# Designing a nanobody against a JAB domain-containing protein

The target is a JAB domain-containing protein from Bacteroidota.

Target sequence: MQSIKKVHYKKQAIEMFQSEIEKFEGLESGGVLIGHLEDDVLIIDKASNGGPNAVHEEFYFRADPNYIDMFIDMEIANSDCKLRYIGEWHTHPQIDPTPSDLDLQSLNEISESSGDFCILLIIGAINFQPKFFSKQAISIIKHVKERKFYLLKLNP

Starting nanobody, numbered sequentially along the chain: EVQLVESGGGLVQPGGSLRLSCAASGGTSISDPMGWFRQAPGKEREFVAAIFWSGTTTAYADSVKGRFTISADNSKNTAYLQMNSLKPEDTAVYYCAKLSRFFKDDWGQGTLVTVSS

In silico complex, binder last:
């Protein structure tokens, strides 16, 4: 596969990010990303929240695994298998969006399961607004065969 | 390496039934999502049915709902597509796929289904 040149986040995904940032004041939140490819553009059609048993801490987030599994399957099924699980997202409400070692380890584990690529979106800094989204977020694409990370900044 | 072998295709009259099978081998479990797709001459490959988590979630194209049923037998590492009330427009090469949650699916070689009077 050619490298992904651009990531585009659809309205429903952006609304989920905004809703979770507003709901969890100063705590990390996140979920999974569901989407598809159009040539070299990765389209993020939807994002999940973390689910009812997620862990939200100032510097740590873990989604509810049962909720995430069901969300992924339902979105793939509802799209007639056109959409796929492509990665994860979470917030850094207390720090900038620089990935931690734990974030990179998680991304590596997901990419090894995918056998190709996966994306990690990190949204940093307190009081996120959609208009500041691109200045405070980093999209990281991991390609398994190249063992490289590609940093893509979000564009409003 | 994953190998998927379809069987059960053939010629059938409108209103008839066929059952397709897809046997998986090569280091994967049928518990991964499995799907059926089809391609008619001159058309793009289209989704038919999928089964997730050994039957907890299924999906069907609108054109086959109520007529086709997907199932799986984990002990035989095999997925099935029961096709009832067949119509001429169901004529196609039917492909089994092991669906990745990601973008890397594995495909069978296909089995031809012809529905003709």
């Amino acid at each position: 596969m050619q490298s992904i040149k651009k990531v585009h986040y659809k309205k429903q995904a952006i609304e989920m990010f905004q809703s979770e940032i507003e709901k969890f004041e100063g705590l990390e939140s996140g979920g999974v990303l569901i989407g598809h490819l159009e040539d070299d553009v990765l389209i993020i059609d939807k994002a999940s929240n973390g689910g009812p048993n997620a862990v939200h801490e100032e510097f740590y987030f873990r989604a509810d695994p049962n909720y995430i599994d069901m969300f992924i399957d339902m979105e793939i099924a509802n799209s007639d298998c056109k959409l796929r699980y492509i990665g994860e997202w979470h917030t850094h409400p207390q720090i900038d969006p620089t990935p931690s070692d734990l974030d990179l380890q998680s991304l590596n584990e997901i990419s090894e399961s995918s056998g190709d690529f996966c994306i990690l979106l990190i949204i940093g800094a307190i009081n996120f607004q959609p208009k500041f989204f691109s200045k405070q977020a980093i999209s990281i694409i991991k390609h398994v065969k190249e063992r490289k990370f590609y940093l893509l900044k979000l564009n409003p | 390496e994953v190998q998927l072998v379809e069987s059960g295709g053939g010629l059938v009259q409108p209103g008839g039934s066929l059952r397709l099978s897809c046997a998986a081998s090569g280091g994967t479990s049928i518990s991964d999502p499995m799907g059926w797709f089809r391609q008619a001459p001159g058309k793009e490959r289209e989704f038919v049915a999928a089964i997730f988590w050994s039957g907890t979630t299924t999906a069907y194209a609108d054109s086959v709902k109520g007529r086709f049923t997907i199932s799986a037998d984990n002990s035989k590492n095999t997925a099935y597509l029961q096709m009832n009330s067949l119509k001429p427009e169901d004529t196609a090469v039917y492909y089994c796929a092991k669906l990745s949650r990601f973008f890397k699916d594995d495909w069978g070689q296909g089995t031809l289904v012809t529905v003709s009077s």

All structures and binding effects described here are computed, not measured.

## Mutant 1

Q: What happens with S to D at position 100, R to V at 101 and F to W at 103, all in CDR3?

A: Predicted affinity falls sharply, and the mutant cannot be placed reliably. In the starting design, S100 hydrogen-bonds through its backbone to target R84, R101 forms salt bridges with target D69 and D73, and F103 lies against target H36, L37, L42, R84, I86 and F117. Valine cannot form salt bridges, but no single mutation can be blamed.

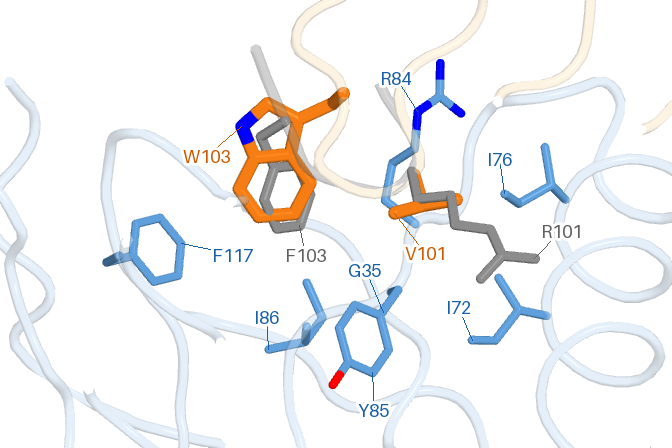
F to W at 103 and R to V at 101 near target I72, R84 and I86, with old side chains gray, new ones orange and target residues blue. Only one of the repeated predictions is pictured each time, with dashes for its possible hydrogen bonds; a bond that most other predictions lack is treated as absent in the text.

## Mutant 2

Q: How about F to H at position 52 in CDR2, with S to P at 100 and F to M at 102?

A: The modelled interaction gets much weaker, with no trustworthy pose. The incumbent's F52 rests on target helix residues D73, I76 and A77, while its F102 meets target Y85, I110 and S114. Changing these rings may cost packing, and proline may distort the backbone beside target R84.

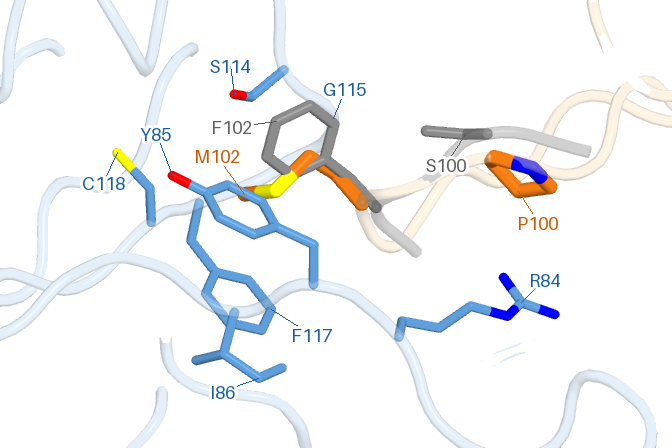
F to M at 102 and S to P at 100 near target R84, Y85 and S114.

## Mutant 3

Q: What does F to I at position 103 do alone?

A: This mutant is expected to be a far weaker binder, and its placement is uncertain. Isoleucine is hydrophobic too, but it is shorter and branches near the backbone, so it probably cannot fill the site around target I86 and F117.

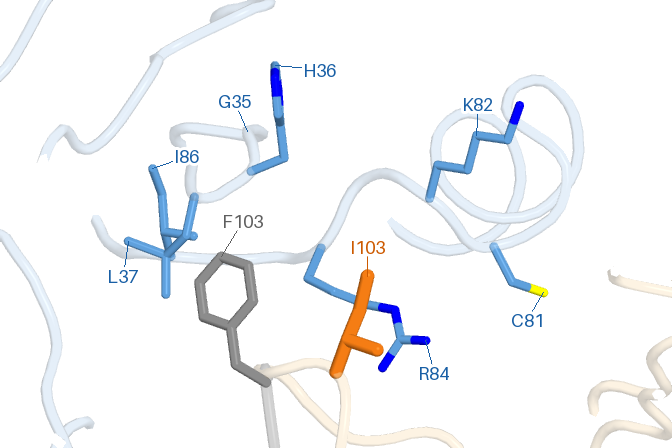
F to I at 103, overlaid on the incumbent's pose, near target H36, L37 and I86.

## Mutant 4

Q: And D to W at position 105, in CDR3?

A: Predicted affinity falls. Tryptophan leans on target C81 and R84, but the salt bridge to R84 is gone, as are hydrogen bonds from binder S100 to target R84 and binder R101 to the target D69 backbone. Bulk seems a poor substitute for charge here.

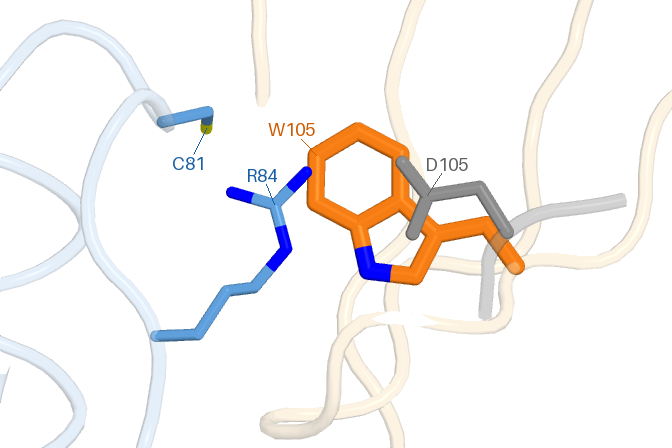
D to W at 105 beside target C81 and R84.

## Mutant 5

Q: What follows from P to A at position 33, in CDR1?

A: Predicted affinity rises greatly, and this mutant becomes the incumbent. Neither residue holds a lasting contact with the target. Elsewhere, binder K104 gains contact with target G115, and binder F103 loses target L37. Removing proline may let the loops settle differently, though the contacts hardly explain so large a gain.

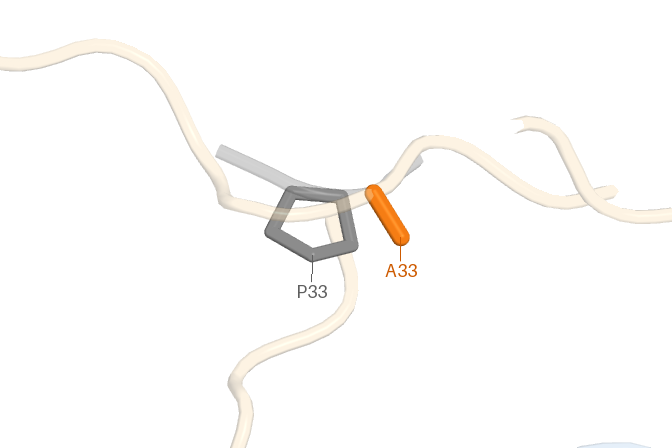
P to A at 33, with no target residue close enough to draw.

## Mutant 6

Q: What about S to F at position 54 in CDR2, with S to Y at 100?

A: The modelled interaction gets weaker. Binder S54 hydrogen-bonds to target D73 in the incumbent, whereas F54 only grazes target D69 and D73. Y100 keeps the backbone bond to target R84, but binder K104 loses its packing and hydrogen bond with target G115. Either mutation could be responsible.

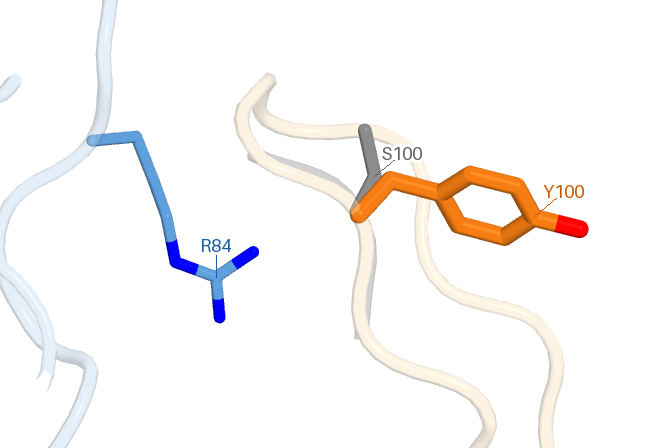
S to Y at 100 beside target R84.

## Mutant 7

Q: Suppose we combine S to N at position 54, T to I at 57 in CDR2, and F to M at 103?

A: Predicted affinity is essentially unchanged, so the incumbent stays. N54 gives up the hydrogen bond to target D73, while I57 gains packing against target D73 and M74. M103 keeps phenylalanine's contacts and adds target L37, suggesting that a long, flexible side chain fits where isoleucine does not. Gains and losses may cancel.

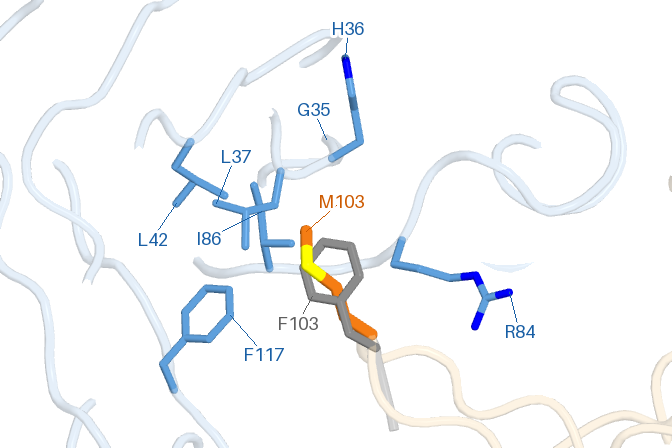
F to M at 103 among target H36, L37, I86 and F117.

## Mutant 8

Q: What comes of T to I at position 28 in CDR1, with G to N at 55 and T to L at 57 in CDR2?

A: A stronger binder is expected, and all three mutations are carried forward. N55 reaches target M70 and hydrogen-bonds to target D73, where glycine made no stable contact. T57 only brushed target A77, but L57 covers target D73, M74 and A77. Position 28 stays off the interface. A better fit to the helix is the likely reason, although no mutation is tested alone.

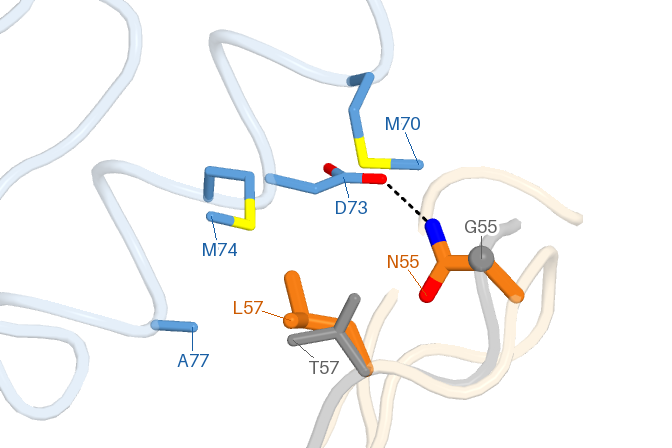
T to L at 57 and G to N at 55 near target M70, D73, M74 and A77.

## Mutant 9

Q: What is the effect of S to Y at position 54?

A: The modelled interaction holds about level, and the incumbent remains. By now S54 only skims target D73, and tyrosine finds no lasting partner, so little seems to be at stake here.

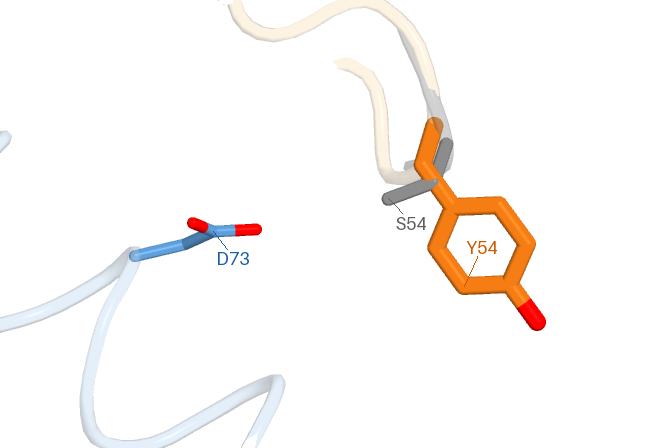
S to Y at 54 near target D73.

## Mutant 10

Q: How do I to S at position 30 and S to T at 31, both in CDR1, fare?

A: Predicted affinity rises, giving a new incumbent. Neither new residue engages the target steadily, and S31's faint contact with target D73 disappears. Binder R101 even loses its hydrogen bond to the target D69 backbone and its packing against target D69 and I76, though its salt bridges remain. The contacts do not explain this gain.

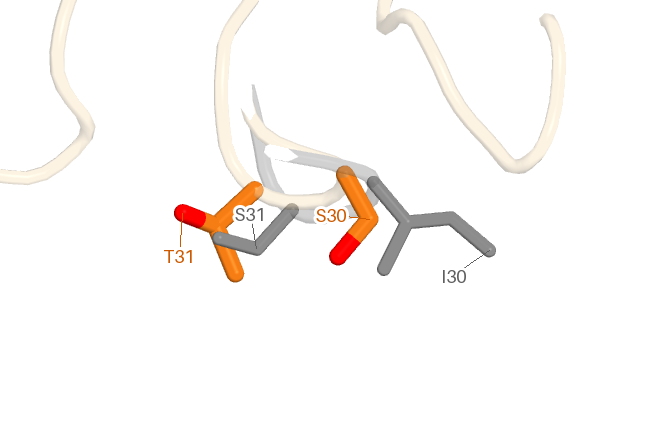
S to T at 31 and I to S at 30, with no target residue close enough to draw.

## Mutant 11

Q: What happens in CDR2 with A to L at position 50 and L to G at 57?

A: The mutant is expected to be a weaker binder. L50 reaches target A77, where alanine only grazed target C81, and binder F37 picks up C81. However, G57 abandons target D73, M74 and A77. Binder F52 also loses target I76, N55 its bond to target D73, and K104 its packing with target G115. Uncovering the helix plausibly outweighs the new contacts.

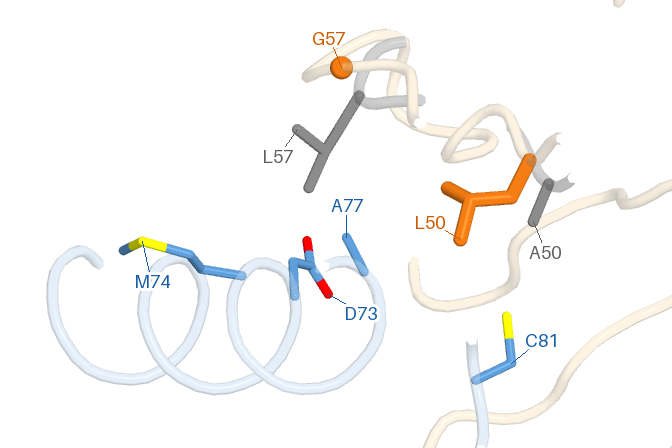
L to G at 57 and A to L at 50 near target M74, A77 and C81.

## Mutant 12

Q: And L to S at position 99, in CDR3?

A: Predicted affinity falls steeply. Leucine sits against target C81, whereas serine merely brushes target R84. Binder R101 regains its earlier contacts with target D69 and I76, but binder K104 lets go of target G115 and D116. Leucine's hydrophobic bulk may both cover C81 and brace CDR3.

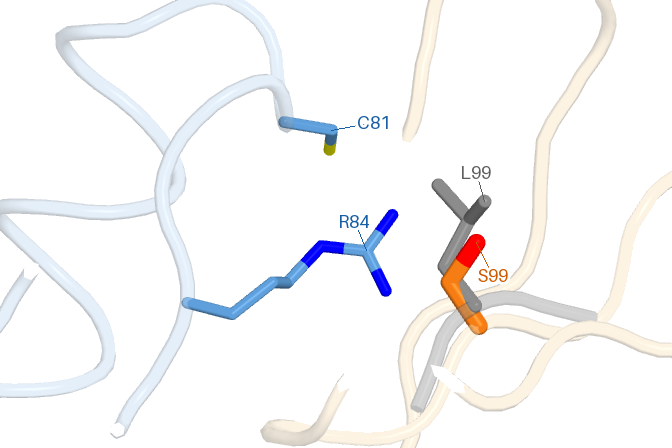
L to S at 99 near target C81 and R84.

## Mutant 13

Q: What does R to F at position 101 do?

A: The modelled interaction gets far weaker. Phenylalanine preserves packing against target I72 and Y85 and the backbone pairing with Y85, but cannot form salt bridges with target D69 and D73. Binder F102 also loses target I110, and K104 loses target G115. This acidic patch appears to need a positive charge.

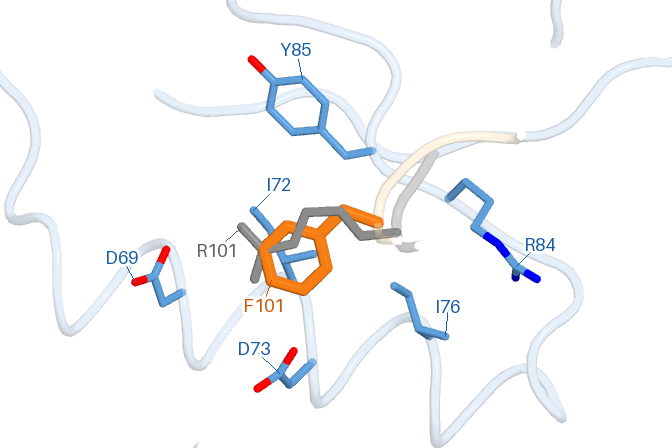
R to F at 101 among target D69, I72, D73 and Y85.

## Mutant 14

Q: What about A to R at position 50, with R to N at 101?

A: Predicted affinity falls a long way, and no dependable pose emerges. Short, neutral asparagine cannot reproduce the salt bridges to target D69 and D73, consistent with the other replacements at 101. Arginine at 50 might also crowd the space near target C81.

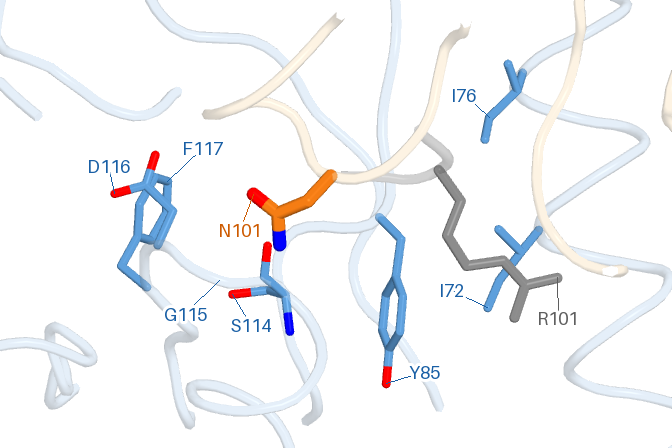
R to N at 101, overlaid on the incumbent's pose, near target I72, I76 and Y85.

## Mutant 15

Q: What results from F to Y at position 52, with D to S at 105?

A: A much weaker binder is expected. Y52 hydrogen-bonds to the target D73 backbone but loses target I76 and A77, while S105 cannot keep the salt bridge to target R84. Binder R101 regains its earlier contacts with target D69 and I76 but loses packing against Y85, and K104 releases target G115. Both mutations plausibly contribute.

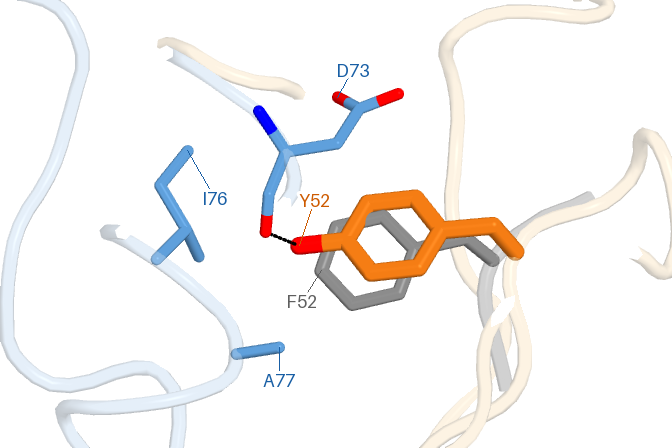
F to Y at 52 beside target D73, I76 and A77.

## What this target wants

The best design is mutant 10, with a confidently modelled interface and far higher predicted affinity than the start. It carries T to I at 28, I to S at 30, S to T at 31, P to A at 33, G to N at 55 and T to L at 57.

Final sequence: EVQLVESGGGLVQPGGSLRLSCAASGGISSTDAMGWFRQAPGKEREFVAAIFWSNTLTAYADSVKGRFTISADNSKNTAYLQMNSLKPEDTAVYYCAKLSRFFKDDWGQGTLVTVSS

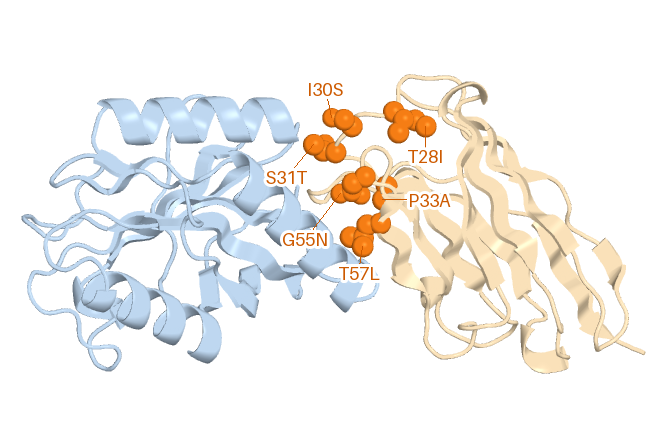
The final complex, with the target pale blue, the binder pale orange and the changed side chains as orange spheres.

The predictions favor a CDR3 that pairs its backbone with target R84 and Y85 and matches the nearby charges: arginine at 101 for target D69 and D73, and aspartate at 105 for target R84. They also favor hydrophobic side chains there: L99 against target C81, F102 against target Y85 and I110, and phenylalanine, or possibly methionine, at 103 by target I86 and F117. Binder K104's contact with target G115 fades in several mutants with lower predicted affinity.

Along the target helix, the favored design uses hydrophobic F52, L57 and A59, with polar N55 bonding to target D73, while framework F47 meets target D80 and C81. Away from the interface, alanine is preferred to proline at binder position 33.

The predictions argue against removing the charge at binder positions 101 or 105, placing serine at 99 or isoleucine at 103 and, less certainly, making 52 more polar or stripping 57 to glycine.